Fitting a nanobody to a PTS subunit IIA

A methionine in a loop of PTS sugar transporter subunit IIA, from Massilicoli timonensis, lay against the third complementarity-determining region (CDR3) of the nanobody studied here. Every structure and binding outcome below was computed, and none was measured in an assay.

Target sequence: MFHLFKKESICVQAPISGTVIALEQVNDPTFAQKLMGDGLAIKPSDHTVCAPIEGELILVADTLHAFGIRAKDGTELLIHIGIDTVMLKGSGFQQLHQQGETIKAQEPIITFSETYLHQKDLDLTTIVIATNAGSKVLGNMREGTIHTGDLLFSLK

Starting nanobody: QVQLVESGGSLVQPGGSLRLSCAASGRTFSIYNVGWFRQAPGKEREFVAAIRLSDGRTNYADSAKGRFTLSRDNTKNTVYLQMNSLKPDDTAVYYCAAATNLLLTILPELFDYWGQGTQVTVSS

Predicted structure:
Amino acid sequence: MFHLFKKESICVQAPISGTVIALEQVNDPTFAQKLMGDGLAIKPSDHTVCAPIEGELILVADTLHAFGIRAKDGTELLIHIGIDTVMLKGSGFQQLHQQGETIKAQEPIITFSETYLHQKDLDLTTIVIATNAGSKVLGNMREGTIHTGDLLFSLK
Amino acid sequence: QVQLVESGGSLVQPGGSLRLSCAASGRTFSIYNVGWFRQAPGKEREFVAAIRLSDGRTNYADSAKGRFTLSRDNTKNTVYLQMNSLKPDDTAVYYCAAATNLLLTILPELFDYWGQGTQVTVSS
């Protein structure tokens, strides 16, 4: 009996509804050149950013514009809300969970005020990247309109 | 509260080597990541290298890969950056930074504590 070497895939769900764009289309060279890792981005149509995967909340930025989750297989995701939004110093954001908590997929993590951020004329594109994919390869890359909880991409 | 003190910066010839040290004191049990950034006159601060203290995982900027090596001494709460094959382009003030979150990153805004910097000069 030969053992098949089976790759387990991690399914990354959309943290927010909107329109998917390729990372190369993000207006920030650090993300567009994949210096932090590979993934996708979403131009949002919603204001609640949910956990894209079950795991430990290993980062909540003090300025609330980003959070990170580590899945059980060690995969780490960064969710970065908007472009240059660190400069708001938390204004317009609300934290719903604390760094260190275990989080189920699709639990709300951070909300933002659409009115306030639009008033600041900020790009709200939400970036979802795997920061330590290692030998895993991104697949099932979504295009077009997406809703919170839909498959965004997988890692295998 | 965490304090970071860099040392080891000096003047060296092209092709030379230096070892920078970042000594941490205070609430060091809360530190999970240590990174090195650098800033040349008139340029933006840029990522050089980072190490996650829990598992030793490292990340190097392309400009550092193959030439710079991170290491640590757990008994001294010190992280080292060994810099070999130095070039004039490596001339900068080198900053140590530390993070209380577990994400190994290159984004400066995700580091909570910063040292005062140490000058490295590579002159022809």
């Amino acid at each position: 009996m030969f053992h098949l070497f089976k790759k387990e895939s991690i399914c990354v769900q959309a943290p927010i509804s909107g329109t998917v764009i390729a990372l190369e289309q993000v207006n920030d060279p650090t993300f567009a050149q994949k210096l932090m890792g590979d993934g996708l981005a979403i131009k949002p149509s919603d204001h609640t950013v949910c956990a894209p995967i079950e795991g430990e909340l290993i980062l909540v930025a003090d300025t609330l514009h980003a959070f990170g989750i580590r899945a059980k297989d060690g995969t780490e995701l960064l969710i970065h809300i908007g472009i240059d939004t660190v400069m708001l110093k938390g204004s317009g954001f609300q934290q719903l969970h604390q760094q260190g908590e275990t989080i189920k997929a699709q639990e709300p993590i951070i909300t933002f005020s659409e009115t306030y951020l639009h008033q600041k004329d900020l790009d709200l594109t939400t970036i979802v990247i795997a920061t330590n994919a290692g030998s895993k390869v991104l697949g099932n890359m979504r295009e077009g309109t997406i809703h919170t909880g839909d498959l965004l991409f997988s890692l295998k | 509260q965490v304090q970071l003190v860099e040392s080891g910066g000096s003047l060296v010839q092209p092709g030379g080597s230096l070892r920078l040290s970042c000594a941490a004191s205070g609430r060091t049990f809360s530190i999970y990541n240590v990174g090195w950034f650098r800033q040349a006159p008139g340029k933006e601060r840029e990522f050089v290298a980072a190490i996650r203290l829990s598992d030793g995982r490292t990340n190097y900027a392309d400009s550092a890969k193959g030439r710079f090596t991170l290491s640590r001494d757990n008994t001294k709460n010190t992280v080292y950056l060994q810099m070999n094959s130095l070039k004039p382009d490596d001339t900068a003030v080198y900053y140590c930074a530390a993070a209380t979150n577990l994400l190994l990153t290159i984004l400066p805004e995700l580091f909570d504590y910063w040292g005062q910097g140490t000058q490295v000069t590579v002159s022809s």

Numbering runs sequentially along each chain, without an antibody numbering scheme. That methionine was target Met36. Nanobody positions 52 and 57 lay in CDR2, and positions 100 to 112 in CDR3. Each design was made from, and compared with, the best one so far, called the template.

The first design had leucine in place of Arg57, tyrosine in place of Leu107 and arginine in place of Asp112. The original residues had lain, respectively, against target Asn132, on Phe31 and Met36, and near the like-charged Asp62. Predicted affinity was far lower. No reliable binding arrangement emerged, and the blame could not be divided among the mutations.

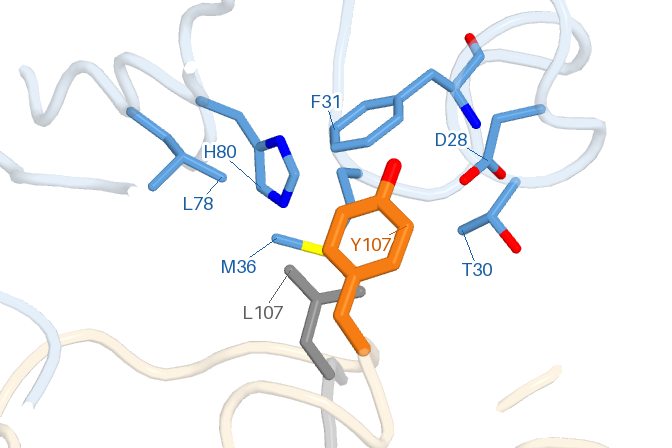
Tyrosine in place of Leu107 near target Phe31 and Met36, with the old side chain gray, the new one orange and target residues blue. Here and below, any dashes link polar atoms that lie close in one sampled model; the text goes by what most predictions agree on, which may be fewer bonds.

Next came tyrosine in place of both Arg57, which touched target Asn132, and Leu102, which rested on target Ile58 and made a backbone hydrogen bond with it. The pair was predicted to weaken binding. Tyr102 retained the Ile58 contacts, while Tyr57 found no lasting partner. Either could have been responsible.

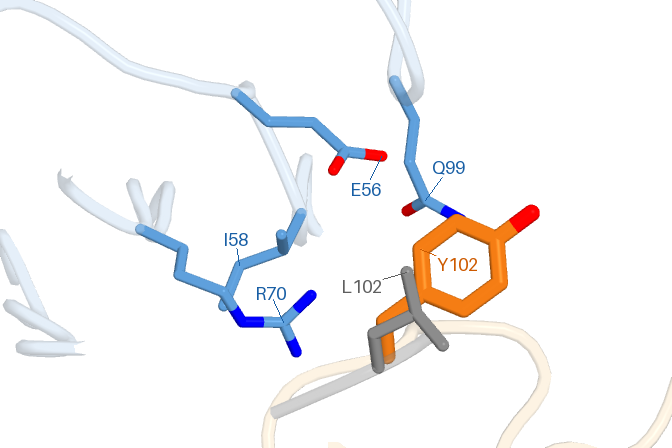
Tyrosine in place of Leu102, with target Glu56, Ile58 and Arg70.

Another design had histidine in place of Arg52, which formed a salt bridge with target Glu76 close to Arg70, and leucine in place of Ile106, which lay on target Leu35 and Met36. This was predicted to impair binding severely. The complex could not be modelled with confidence. Histidine, short and mostly uncharged, may have been a poor partner for Glu76, but its effect was not isolated.

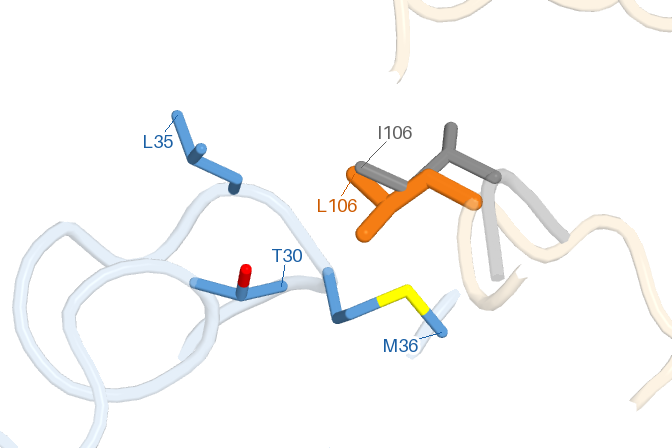
Leucine in place of Ile106, with target Thr30, Leu35 and Met36.

Lysine in place of Thr100 was combined with asparagine in place of Asp112. The threonine had a backbone hydrogen bond to target Gln99, and the aspartate sat near target Asp62. Predicted affinity was higher, and this design became the template. Lys100 kept the backbone bond and formed a salt bridge with Asp62, to which Asn112 also hydrogen-bonded. Together they probably turned a repulsion between acids into an attraction.

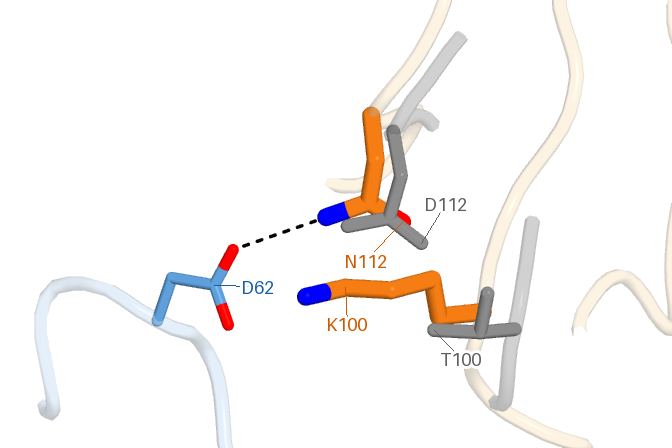
Lysine in place of Thr100 and asparagine in place of Asp112, with target Asp62.

Isoleucine was then put in place of Thr105, which rested on target Met36. The mutation was predicted to weaken binding greatly. Ile105 still touched Met36, but the bridge from Lys100 to target Asp62 disappeared. A larger side chain may have disturbed the loop, although the contacts hardly explained so large a loss.

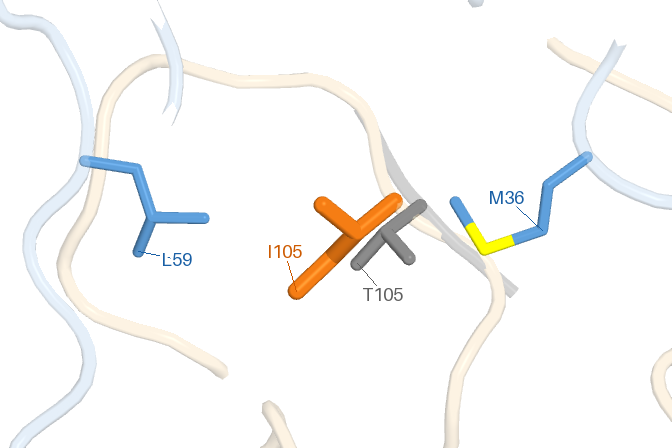
Isoleucine in place of Thr105, with target Met36 and Leu59.

Serine in place of Leu104 altered a residue with no persistent target contact. Predicted affinity was lower. The serine only grazed target Met36, Glu76 and Thr131, and nanobody Thr105 lost its contact with Met36. The leucine may therefore have helped by shaping CDR3.

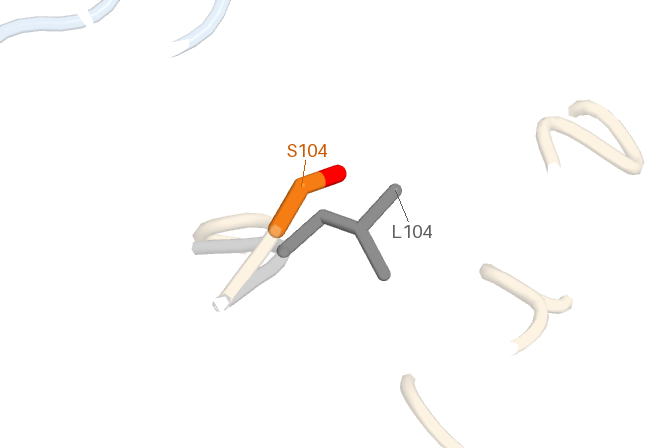
Serine in place of Leu104, with no target residue near enough to be drawn.

The following design carried tyrosine in place of Arg52, the salt-bridge partner of target Glu76. It was predicted to impair binding. Tyr52 hydrogen-bonded to Glu76 and nanobody Arg57 took over the bridge, while Thr105 came away from target Met36. The rearranged pairing apparently did not replace the original one.

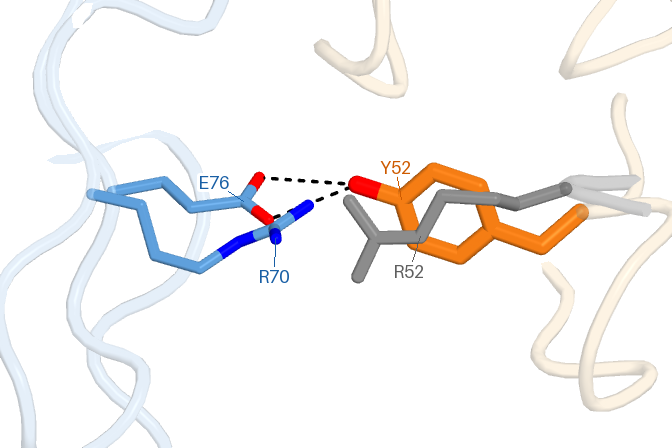
Tyrosine in place of Arg52, with target Arg70 and Glu76.

Methionine in place of Ile106, serine in place of Leu107 and leucine in place of Glu109 were tried together. The first two positions had covered target Met36 and nearby Thr30, Phe31 and Leu35, while Glu109 hydrogen-bonded to target His80 and touched Val86. Predicted affinity fell sharply, leaving no dependable model of the complex. Losing both nonpolar surface and a polar partner was a plausible cause.

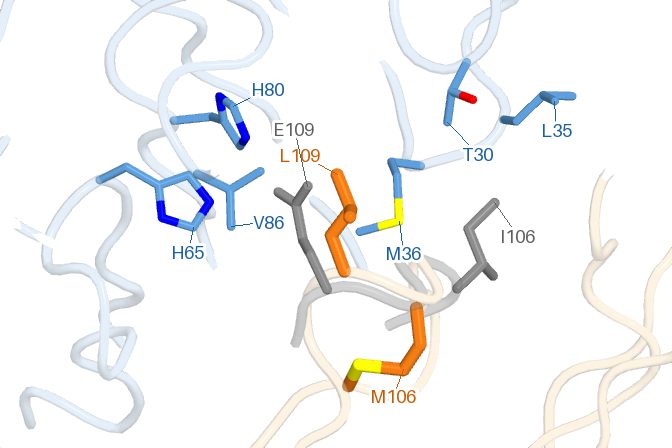
Methionine in place of Ile106 and leucine in place of Glu109, overlaid on the template's pose near target Leu35, Met36, His80 and Val86.

Methionine in place of Leu103 was paired with histidine in place of Leu110. Both leucines had touched target Leu59, and Leu103 also met Ile58 and Leu78. The design was predicted to weaken binding substantially. Met103 additionally reached target Gly68 and Glu76, and His110 reached Leu78, though Thr105 left Met36. The wider contact did not help, perhaps because a flexible chain and a polar ring fitted this hydrophobic patch poorly.

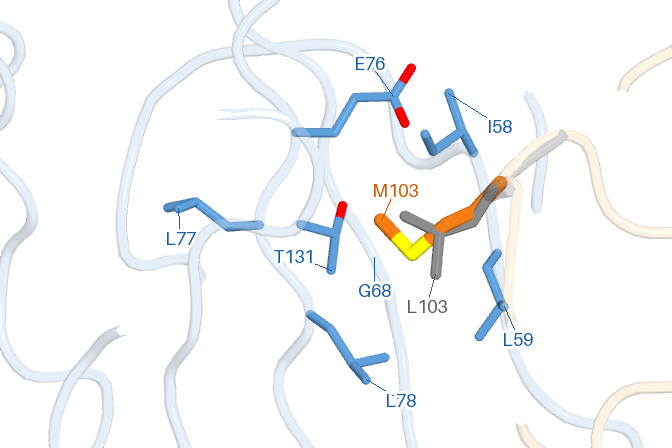
Methionine in place of Leu103, with target Ile58, Leu59, Gly68, Glu76 and Leu78.

The next design had glutamine in place of Arg57, asparagine in place of Lys100 and threonine in place of Glu109. The arginine had brushed target Asn132, the lysine had bonded to Asp62 and Gln99, and the glutamate had met His80 and Val86. Predicted affinity was essentially unchanged, and the template stayed. The Gln99 and Val86 contacts survived while the others vanished, and Leu103 gained target Thr131. The lost bonds were either dispensable or compensated.

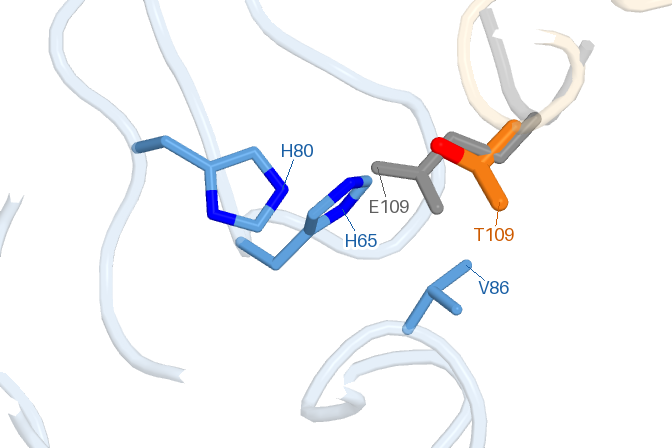
Threonine in place of Glu109, with target His65, His80 and Val86.

Tyrosine in place of Lys100 again changed the partner of target Asp62 and Gln99. This mutation was predicted to weaken binding. Tyr100 hydrogen-bonded to Asp62 but lacked the backbone bond to Gln99. Threonine, lysine and asparagine had all kept that bond, so its loss may have mattered more than the charge.

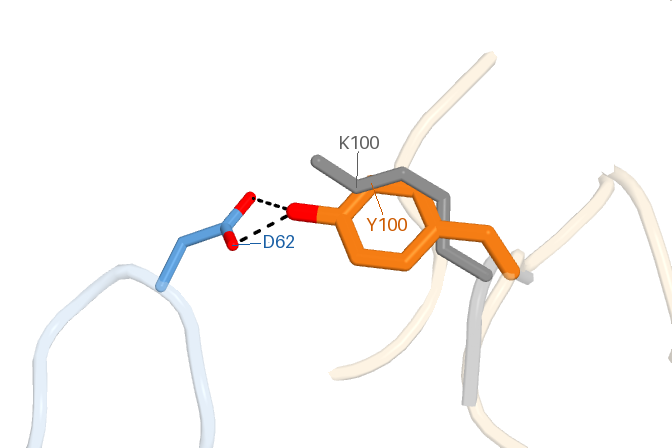
Tyrosine in place of Lys100, with target Asp62.

Glutamine was introduced in place of Leu102, which held target Ile58 through packing and a backbone hydrogen bond. It was predicted to improve binding, and the design became the template. Gln102 preserved both contacts and added a hydrogen bond to target Arg70, which leucine's side chain could not make. That bond probably contributed to the gain, which came despite the loss of the bridge from Lys100 to target Asp62.

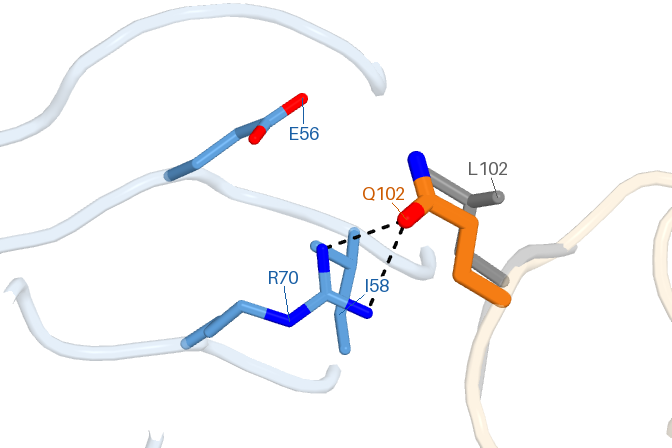
Glutamine in place of Leu102, with target Glu56, Ile58 and Arg70.

Tyrosine in place of Gln102 then changed the residue linking target Ile58 and Arg70. Predicted affinity was lower. The ring kept the Ile58 contacts but made no bond to Arg70, supporting the inference that this position benefited from a partner for the arginine.

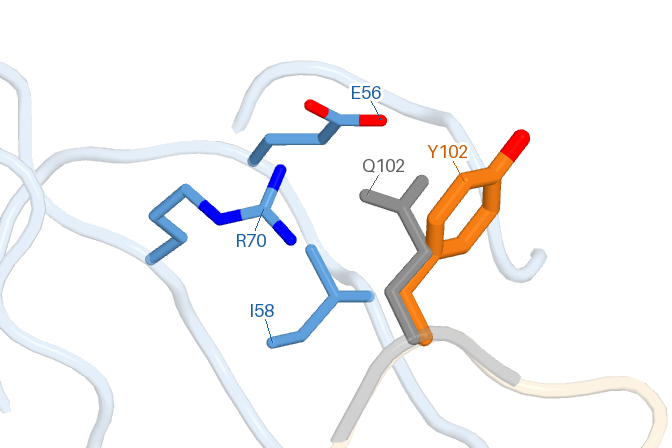
Tyrosine in place of Gln102, with target Glu56, Ile58 and Arg70.

Proline in place of Leu107 came with asparagine in place of Leu110. The former leucine had lain on target Phe31 and Met36, the latter on Leu59 and Ala61. Together they were predicted to impair binding drastically, and no trustworthy pose was found. Reduced hydrophobic contact, a constrained backbone or both could have been the cause.

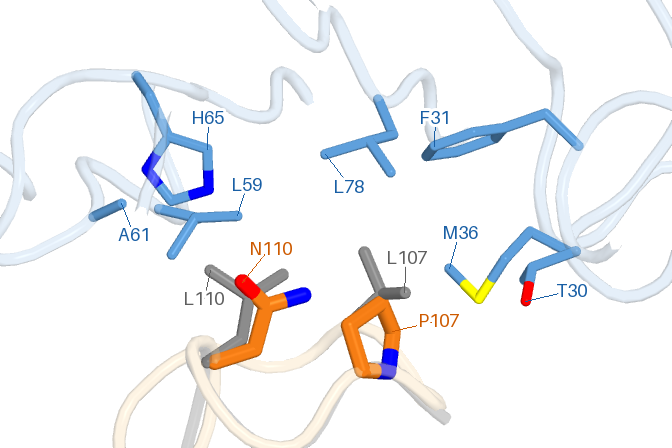
Proline in place of Leu107 and asparagine in place of Leu110, overlaid on the template's pose near target Phe31, Met36, Leu59 and Ala61.

A further design had leucine in place of Asn101, which touched target Leu59, and isoleucine in place of Leu103, which lay on target Ile58, Leu59, Leu78 and Thr131. Predicted affinity was much lower. The nanobody shifted: Leu101 met Ile58, Leu59 and Glu76, Ile103 moved toward Met36, and Arg52 lost its bridge to Glu76. The altered side-chain shapes apparently did not fit the original arrangement.

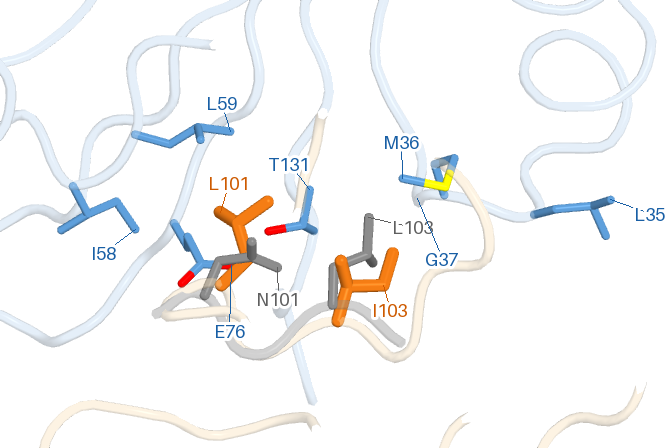
Leucine in place of Asn101 and isoleucine in place of Leu103, with the old nanobody overlaid on the new pose near target Met36, Ile58, Leu59 and Glu76.

Leucine in place of Arg57, glycine in place of Asn101 and glutamate in place of Gln102 were then combined. The old residues had contacted target Asn132, Leu59, and Ile58 with Arg70, respectively. The combination was predicted to strengthen binding and became the template. Glu102 kept the backbone bond to Ile58 and formed a salt bridge with Arg70, despite the nearby target Glu56. Leu57 and Gly101 made only light contact, Leu110 loosened, and Lys100 regained target Asp62. The new charge pair was a plausible contributor, but no mutation could be credited alone.

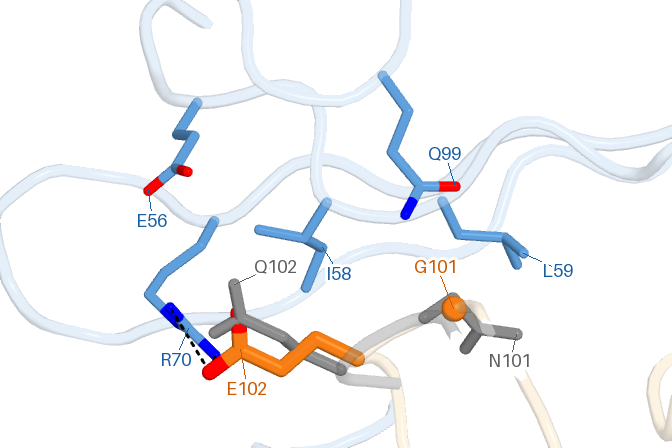
Glycine in place of Asn101 and glutamate in place of Gln102, with target Glu56, Ile58, Leu59 and Arg70.

Phenylalanine in place of Thr105 revisited the contact with target Met36. Predicted affinity was lower. The ring touched both Met36 and Leu59, while nanobody Leu103 lost Leu59. As with isoleucine, added bulk here seemed to disrupt contacts elsewhere in the loop.

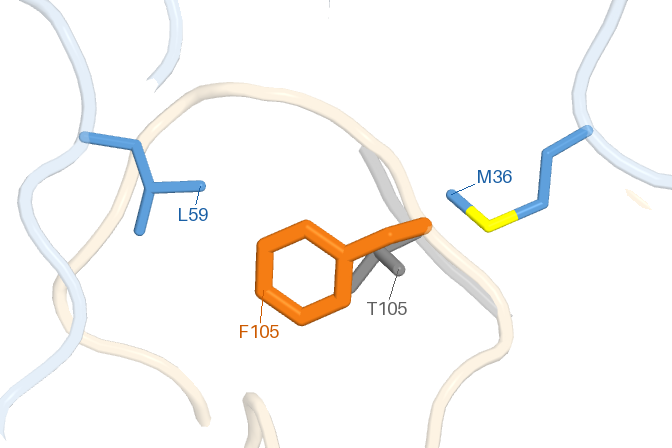
Phenylalanine in place of Thr105, with target Met36 and Leu59.

Proline was put in place of Leu110, which by now only skimmed target Leu59, Ala61, His65 and Leu78. It was predicted to weaken binding severely, with no credible pose remaining. Such light contacts hardly accounted for this. Proline, which restricts the backbone and lacks an amide hydrogen, may have distorted CDR3.

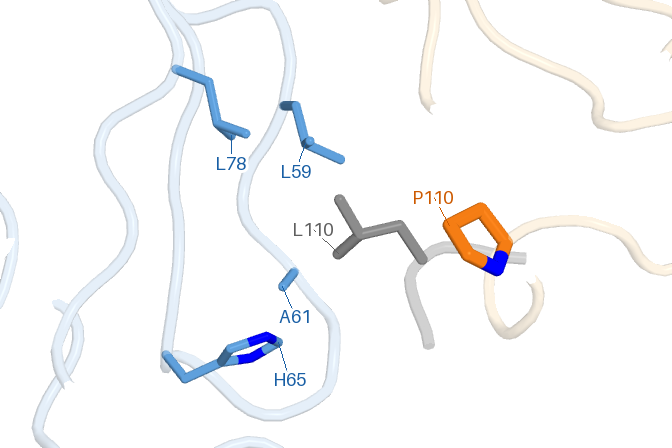
Proline in place of Leu110, with target Leu59, Ala61, His65 and Leu78.

The best design overall carried Leu57, Lys100, Gly101, Glu102 and Asn112. Its interface was modelled with confidence, and its predicted affinity was far higher than that of the starting nanobody.

Final nanobody: QVQLVESGGSLVQPGGSLRLSCAASGRTFSIYNVGWFRQAPGKEREFVAAIRLSDGLTNYADSAKGRFTLSRDNTKNTVYLQMNSLKPDDTAVYYCAAAKGELLTILPELFNYWGQGTQVTVSS

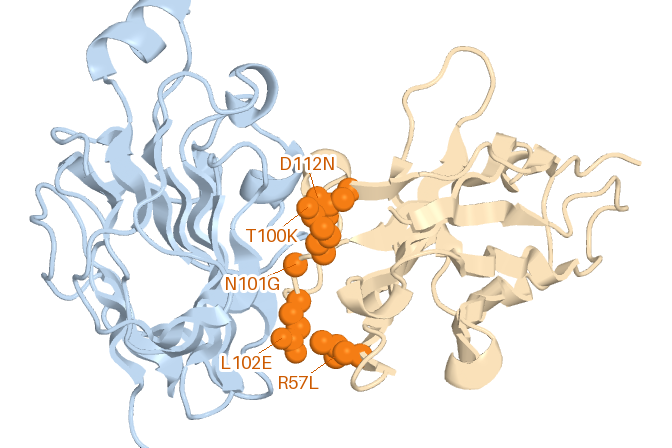
The final complex, with the target pale blue, the nanobody pale orange and the side chains that differ from the start as orange spheres.

For this target, the predictions favored hydrophobic contacts bordered by matched polar groups. Nanobody Leu103 covered target Ile58, Leu59 and Leu78, while Ile106 and Leu107 covered the Phe31 and Met36 region, although these three were only ever mutated alongside other residues. Among the polar positions, the predictions favored arginine at 52 for target Glu76, glutamine or glutamate at 102 for Arg70, and lysine at 100 with asparagine at 112 for Asp62. Backbone bonds to target Ile58 and Gln99 were worth keeping, whereas positions 57 and 109 appeared more tolerant. The predictions argued against tyrosine at 52, 100 or 102, added bulk at 105, serine at 104 and proline at 110.